# A helical minibinder against a Pseudomonadota acetyltransferase

The starting design is an 84-residue minibinder that lays its first and third helices against an acetyltransferase from Pseudomonadota.

Target sequence: MTFDIFTAATDAEIQACFPVFSELRPHLKQEQFLAQVRRQQLQSYQILAVRQQGAVKSVAGFRLAEFLAWGKILYIDDLATLSGETSQGFAGALLDWLIAHAKAHDCRGVHLDSGHQRFTAHRLYLNKGFQLSSHHFSLTLNI

Starting design: QSREEQIREAIFDFLDLMAELEERDDEEADRMVDEAIGEIRELLAITREANRRAPSPAYANAILVTEDLLANAEEVQEERRAAR

Co-folded model of the target and the binder:
Amino acid sequence: MTFDIFTAATDAEIQACFPVFSELRPHLKQEQFLAQVRRQQLQSYQILAVRQQGAVKSVAGFRLAEFLAWGKILYIDDLATLSGETSQGFAGALLDWLIAHAKAHDCRGVHLDSGHQRFTAHRLYLNKGFQLSSHHFSLTLNI
Amino acid sequence: QSREEQIREAIFDFLDLMAELEERDDEEADRMVDEAIGEIRELLAITREANRRAPSPAYANAILVTEDLLANAEEVQEERRAAR
Repeated sequence: MTFDIFTAATDAEIQACFPVFSELRPHLKQEQFLAQVRRQQLQSYQILAVRQQGAVKSVAGFRLAEFLAWGKILYIDDLATLSGETSQGFAGALLDWLIAHAKAHDCRGVHLDSGHQRFTAHRLYLNKGFQLSSHHFSLTLNI
Repeated sequence: QSREEQIREAIFDFLDLMAELEERDDEEADRMVDEAIGEIRELLAITREANRRAPSPAYANAILVTEDLLANAEEVQEERRAAR
């Protein structure tokens, strides 16, 4: 039916997003989530959410950042929809909002990384005009 | 319909098919994954030839996307065979 899109600003709004984030990031603990989001917000992180019938159904975590290689961009850290709520256009609506937001802030692009076997997600990104442009390399460090 | 549009449509058809097959664990789905891999290999060959004849950024990006999708689909195929 109808849904609204909002940026999560209050402690309560951020906490309401946890169930959706925890599906994407299963290592997250509820009691540590708010503090981590607040630390990430010091580095430009924000949460965008879809709410329907009083419940958060889909979320995006994103940042505005400036890079020598790309100039000012919007980077999407996280994009997830609650299981059982997919195929309702929530993720697409979040992406449309983020693209418009990036344009309004004079960003030169929108960037993200996506897992290899996420065919549904890849279809969504390609449909929105994203292009595969580079490989992601990571090195796990022993602590 | 242009060659670029045909290639784009084939990529989306492949993505839709693979997303559907991920929800199935039957032998027919296993065979359809095998067939889809054959089709994406052919698409890669077609796209490479198109770019060779008339180089363009659209073909170059489609080659990268198709190569990535093939590798990912081969991983899915191997996982399904190991689960048998």

Binder helix 1 lies along a helical stretch of the target that includes F119, H122, R123, L126 and N127. Helix 3 also touches F119 and L126, and reaches the target's loop residues H116, Q117, Q131 and L132. Throughout, residues numbered above 100 belong to the target and the rest to the binder.

All structures and effects on binding are computed rather than measured, and reflect how a structure prediction model judges the interface. Each variant is made from, and compared with, the best design so far, called the reference.

## F12Y

F12, on helix 1, rests against the target's R123, L126 and N127. Replacing it with tyrosine is predicted to be harmful. The variant has no reliable pose, so contacts cannot explain the cost of the added hydroxyl.

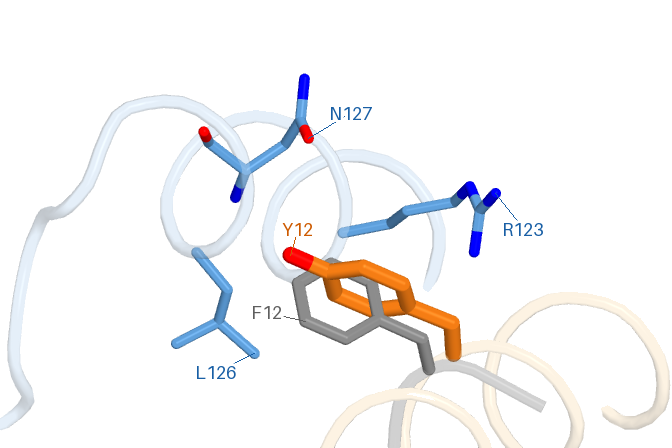
F12Y beside target R123, L126 and N127, with the old side chain gray, the new one orange and target residues blue. Here and below, any dashes link polar atoms that lie close in one sampled model; only those that persist from model to model count as bonds in the text.

## A73S

A73, on helix 3, only grazes target F119. With serine here, the design is predicted to bind more weakly and cannot be placed with confidence. A polar group may suit this spot less well than alanine's methyl.

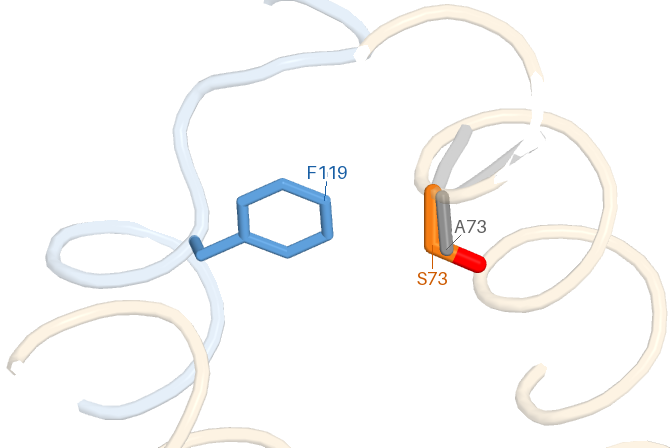
A73S beside target F119.

## F12P, L15M and D16E

All three original residues touch target R123: F12 also meets L126 and N127, L15 meets F119 and H122, and D16 forms a salt bridge. The combination is computed to be unfavorable, and its placement is uncertain. Proline may disrupt helix 1, although its effect is not isolated.

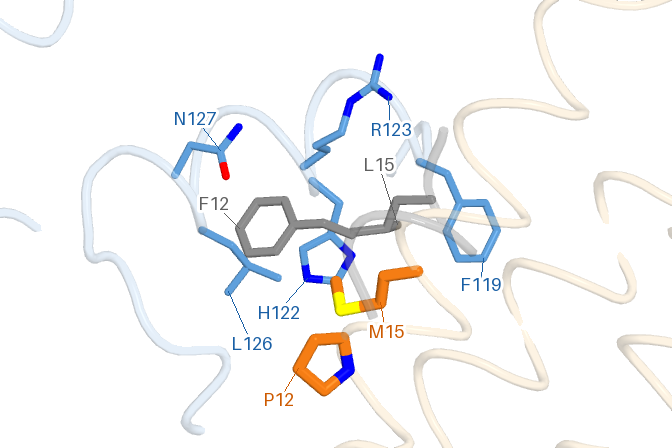
L15M and F12P with target F119, H122, R123, L126 and N127.

## V76M

V76, on helix 3, sits against target Q117 and F119. Methionine is predicted to be neutral and is not kept. It only brushes F119, and binder E22 loses its contact with that ring, suggesting some tolerance in the packing here.

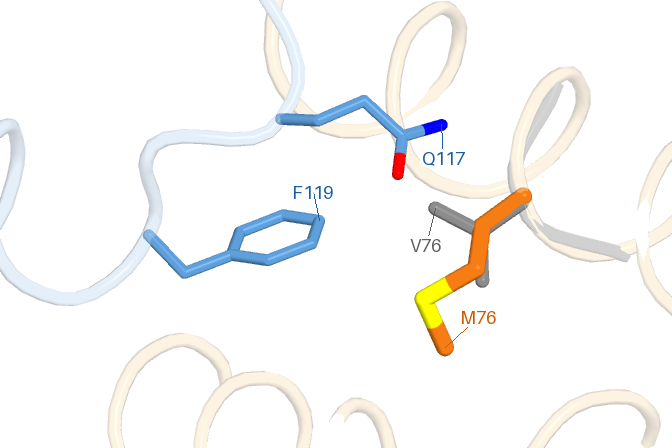
V76M near target Q117 and F119.

## E22Q

E22, on helix 1, leans on target F119. The glutamine variant is predicted to bind much more tightly and becomes the reference. Q22 keeps the ring contact and adds a hydrogen bond to the Q117 backbone, although binder N61 loses its hold on Q131 and L132. The likely advantage is that an amide can donate a hydrogen bond, which a charged carboxylate cannot, and is less costly to bury.

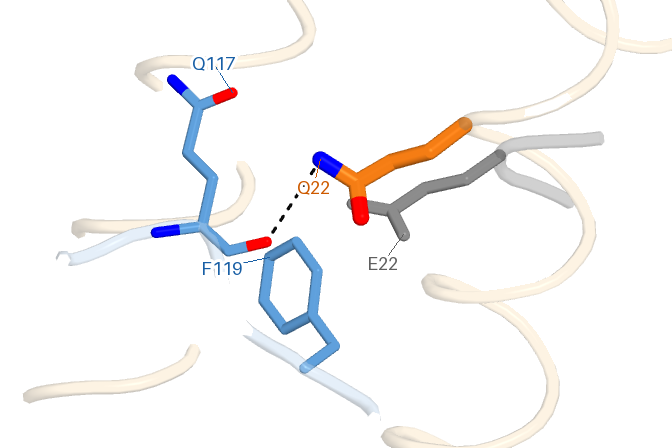
E22Q near target Q117 and F119.

## N72Q and E75L

On helix 3, N72 hydrogen-bonds to the target's H116 backbone and touches H116 and F119, while E75 bonds to H116 and Q117. Mutating both is predicted to be strongly deleterious. Q72 bonds to the Q117 backbone instead, and L75 hardly reaches Q117. Losing the original polar network probably outweighs the new bond.

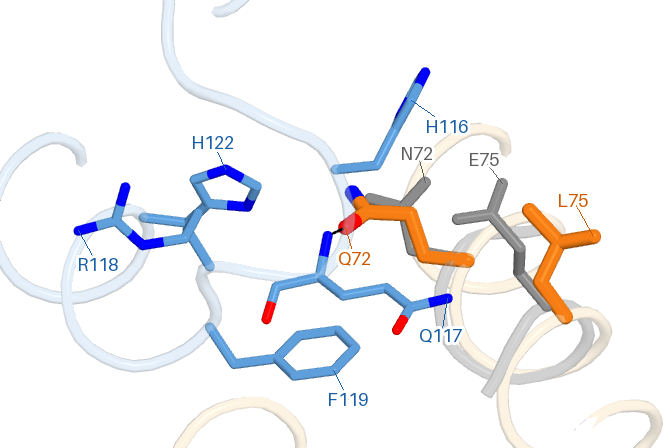
N72Q and E75L with target H116, Q117, R118, F119 and H122.

## R8K, Q22Y and V76Y

R8 skims target L126 and N127, Q22 bonds to the Q117 backbone, and V76 contacts Q117 and F119. This variant is computed to be unfavorable. K8 makes no lasting contact, Y22 lies against F119 without the backbone bond, and Y76 touches only Q117. Binder E75 also loses its bond to Q117, so weaker anchoring of that loop may be responsible.

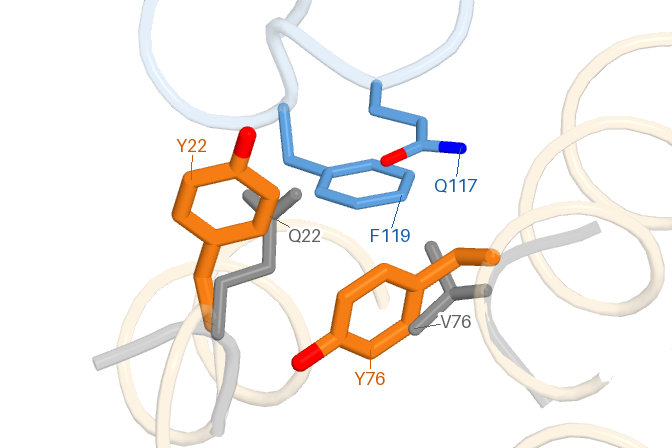
Q22Y and V76Y near target Q117 and F119.

## D68G

D68, on helix 3, rests on target L132. Weaker binding is predicted for glycine, which makes no steady target contact. Removing the side chain probably costs both packing and helix stability.

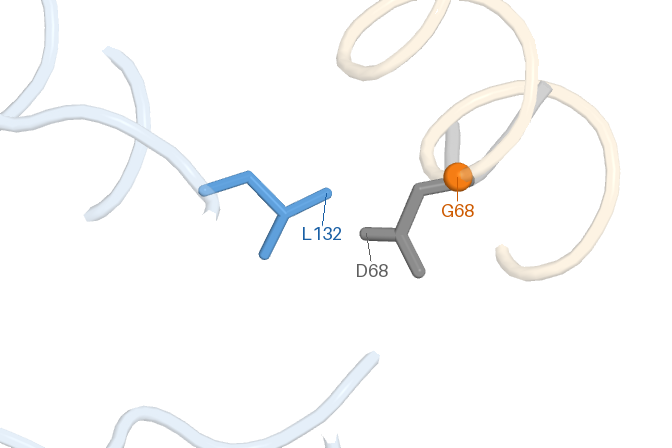
D68G beside target L132.

## Q22D, D68F and N72P

Q22 and N72 bond to the target backbone at Q117 and H116, respectively, and D68 touches L132. Together the mutations are predicted to be very harmful, and no dependable pose emerges. Neither aspartate nor proline supplies an amide donor, and proline may also kink helix 3.

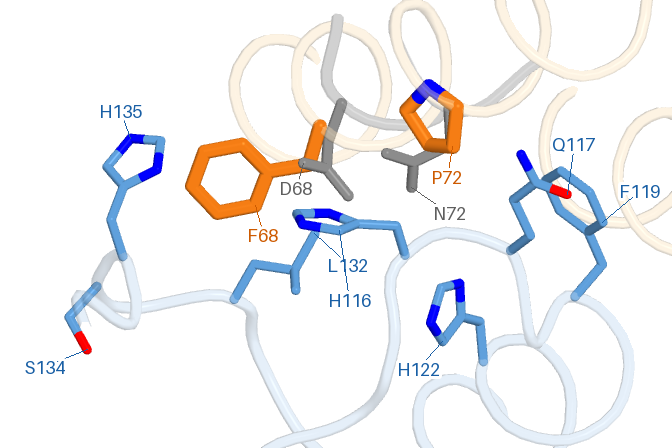
N72P and D68F with nearby target residues, including H116, F119 and L132.

## N61Q

In the reference, N61 on helix 3 scarcely reaches target Q131 and L132. Glutamine is predicted to be beneficial, and it joins E22Q in the reference. Q61 packs against both residues and hydrogen-bonds to the L132 backbone. One extra methylene apparently gives the amide enough reach to recover the hold lost earlier.

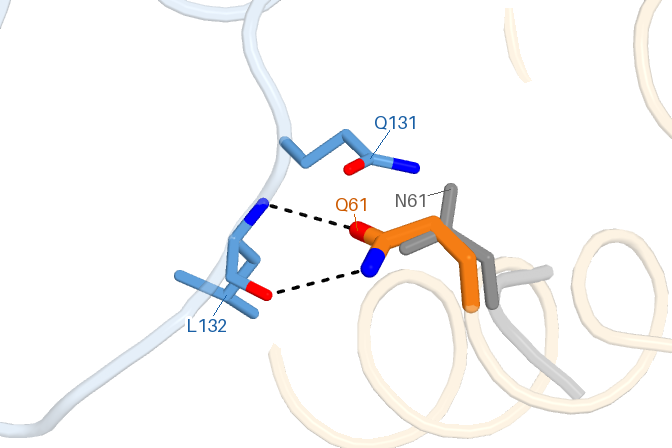
N61Q beside target Q131 and L132.

## V76K and E79D

V76 contacts target Q117 and F119, and E79, a turn farther along helix 3, hydrogen-bonds to Q117. The pair is computed to be unfavorable. D79 keeps its bond, but K76 touches only Q117, and binder Q22 and E75 each lose a bond to that residue. Disturbing this network may cost more than a new contact between binder A19 and target T120 returns.

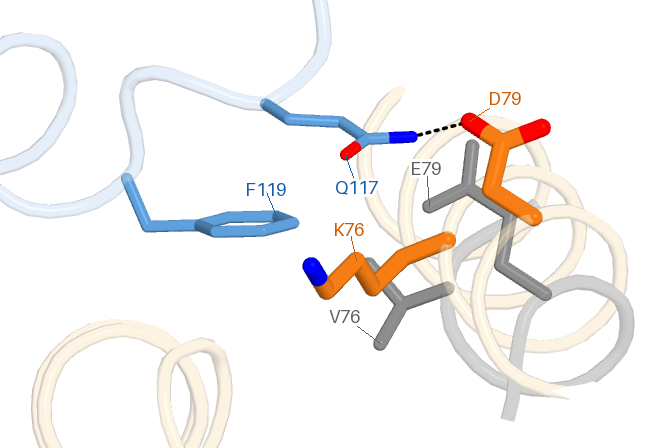
V76K and E79D near target Q117 and F119.

## F12Y, L15Y and A73S

F12 meets target R123, L126 and N127, L15 meets F119, H122 and R123, and A73 grazes F119. The variant is predicted to bind more tightly, so all three mutations enter the reference. Y12 adds a hydrogen bond to the N127 backbone and Y15 extends its packing to L126, while S73 still only grazes F119 and Q22 loses a bond to Q117. Since F12Y and A73S were each predicted to be harmful alone, L15Y is a plausible source of the gain, but this variant does not isolate it.

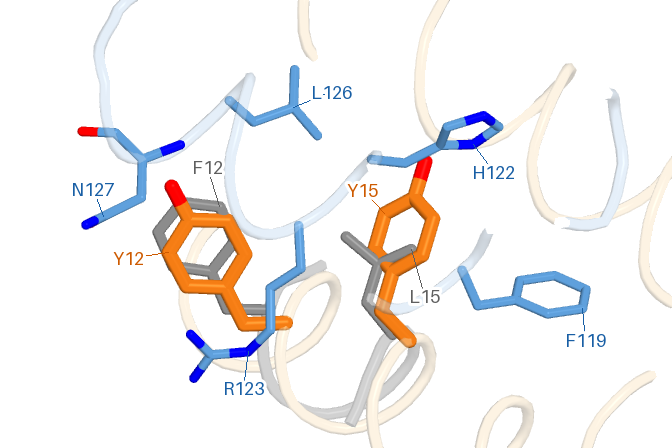
L15Y and F12Y with target F119, H122, R123, L126 and N127.

## Y12F and V76M

Y12 contacts target R123, L126 and N127 and bonds to the N127 backbone, while V76 touches Q117 and F119. These mutations are predicted to be helpful together, and both are carried forward. F12 keeps the packing without the bond, and M76 contacts only Q117. The contacts do not explain the improvement.

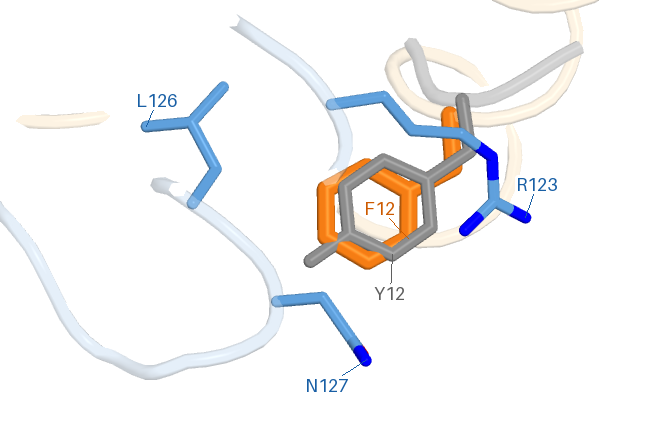
Y12F beside target R123, L126 and N127.

## R8P and Y15R

R8 now hydrogen-bonds to the target's L126 backbone, and Y15 spans F119, H122, R123 and L126. The double mutation is computed to be highly unfavorable, leaving no trustworthy pose. Proline cannot make arginine's bond and may distort helix 1, while R15 may be repelled by target R123.

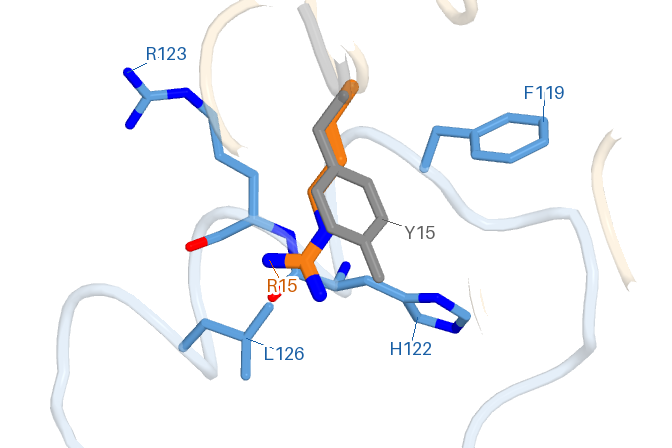
Y15R laid onto the reference pose, with target F119, H122, R123 and L126.

## F12W, D16I and A19L

F12 lies against target R123, L126 and N127, D16 pairs with the charge of R123, and A19 lightly touches F119 and T120. Much weaker binding is predicted, and the binder's position becomes uncertain. Isoleucine cannot form the salt bridge, and the two larger side chains may crowd the target helix.

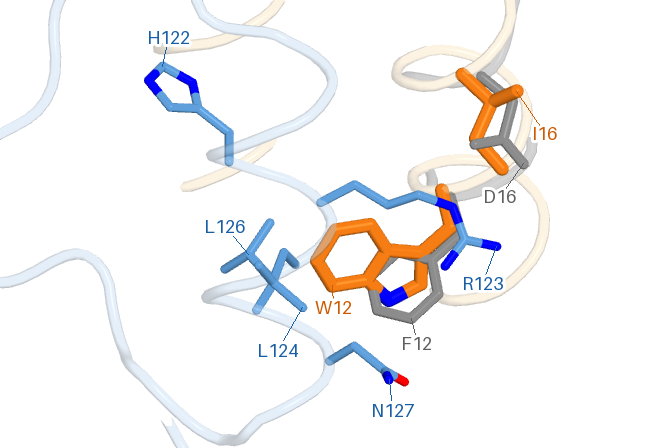
F12W and D16I laid onto the reference pose, with target H122, R123, L124, L126 and N127.

## Y15L

Y15 covers target F119, H122, R123 and L126. Restoring leucine is predicted to be deleterious. L15 no longer reaches L126 and binder E75 loses its bond to Q117, although A19 gains contact with T120. This single mutation isolates the value of tyrosine, whose ring probably fills the site more completely.

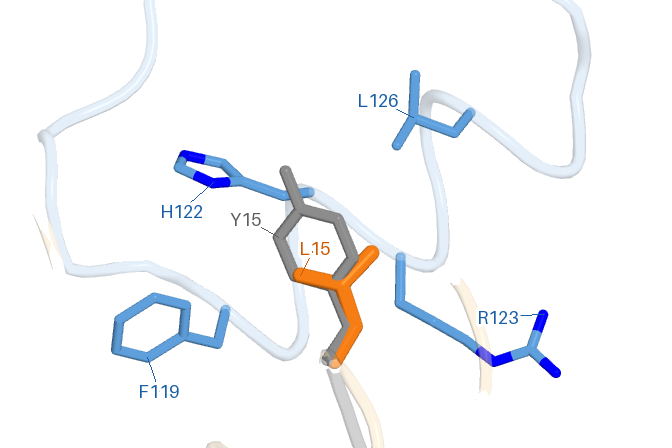
Y15L with target F119, H122, R123 and L126.

## M18Y and M76D

M18, on helix 1, rests on target F119, and M76 on Q117. Replacing both is predicted to be very harmful. Y18, D76 and S73 all contact F119, but Q22 loses both that ring and its bond to the Q117 backbone, and E75 loses its bond to H116. The added bulk or charge may displace these polar anchors.

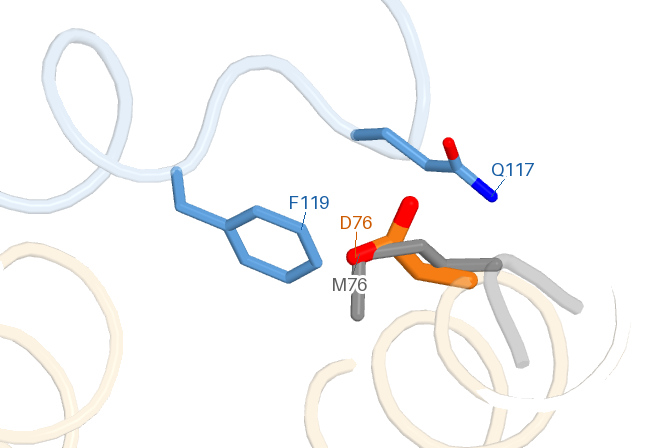
M76D near target Q117 and F119.

## D16A, A19E and E75D

D16 forms the salt bridge with target R123, A19 brushes F119 and T120, and E75 bonds to H116 and Q117. The variant is predicted to bind far more weakly. E19 takes over the salt bridge and bonds to T120, but the shorter D75 loses both loop bonds. Binder F12 also loses contact with R123, and M76 with Q117. The relocated bridge apparently cannot offset these losses.

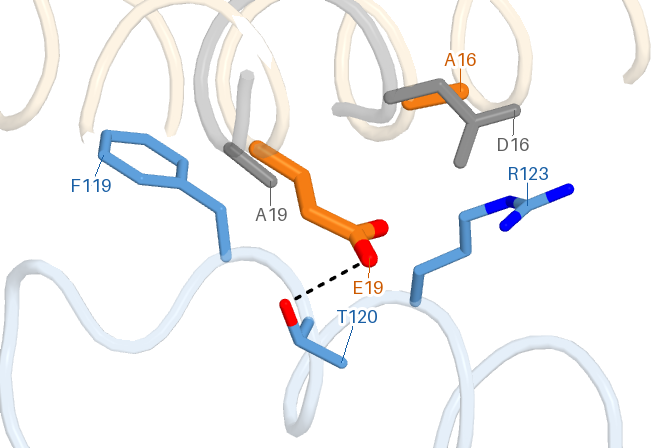
A19E and D16A with target F119, T120 and R123.

## R8N, L69E and N72G

R8 and N72 bond to the target backbone at L126 and H116, respectively, and L69 on helix 3 sits against F119. This set is computed to be strongly unfavorable and yields no reliable pose. Likely causes include losing the backbone bonds and placing a charge against the F119 ring.

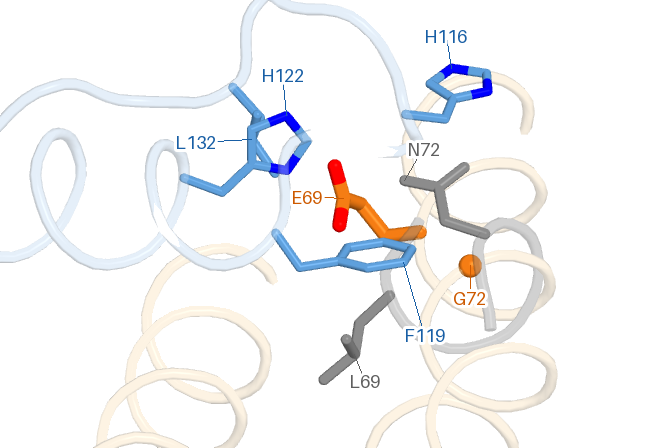
N72G and L69E with target H116, F119, H122 and L132.

## The final design: L15Y, E22Q, N61Q, A73S and V76M

The best design is the reference established by Y12F and V76M. It has a confidently modelled interface and is predicted to bind much more tightly than the starting design.

Final sequence: QSREEQIREAIFDFYDLMAELQERDDEEADRMVDEAIGEIRELLAITREANRRAPSPAYAQAILVTEDLLANSEEMQEERRAAR

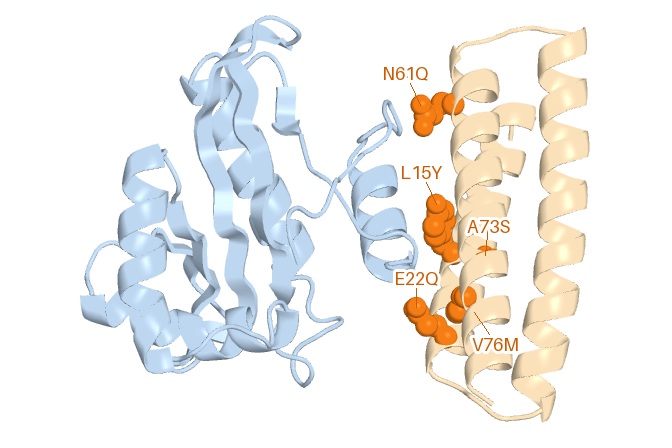
The final complex, with the target pale blue, the binder pale orange and side chains that differ from the start as orange spheres.

## What this target wants from a binder

The predictions favor nonpolar packing around target F119 and L126, supplied by binder F12, Y15, M18, V65 and L69. Tyrosine is preferred to leucine at position 15, whereas neither S73 nor M76 shows a benefit of its own.

Around this core, they favor polar side chains with the right reach. The clearest cases are glutamines at 22 and 61, which bond to the target backbone at Q117 and L132. Binder N72, E75 and E79 hold the loop at H116 and Q117, D16 pairs with R123, and R8 bonds to the L126 backbone, though these positions were changed only in combinations.

The predictions argue against glycine at 68 and, less directly, against proline in the contacting helices, new charges beside F119, and bulkier or shorter side chains that disturb the hydrogen bonds to H116 and Q117.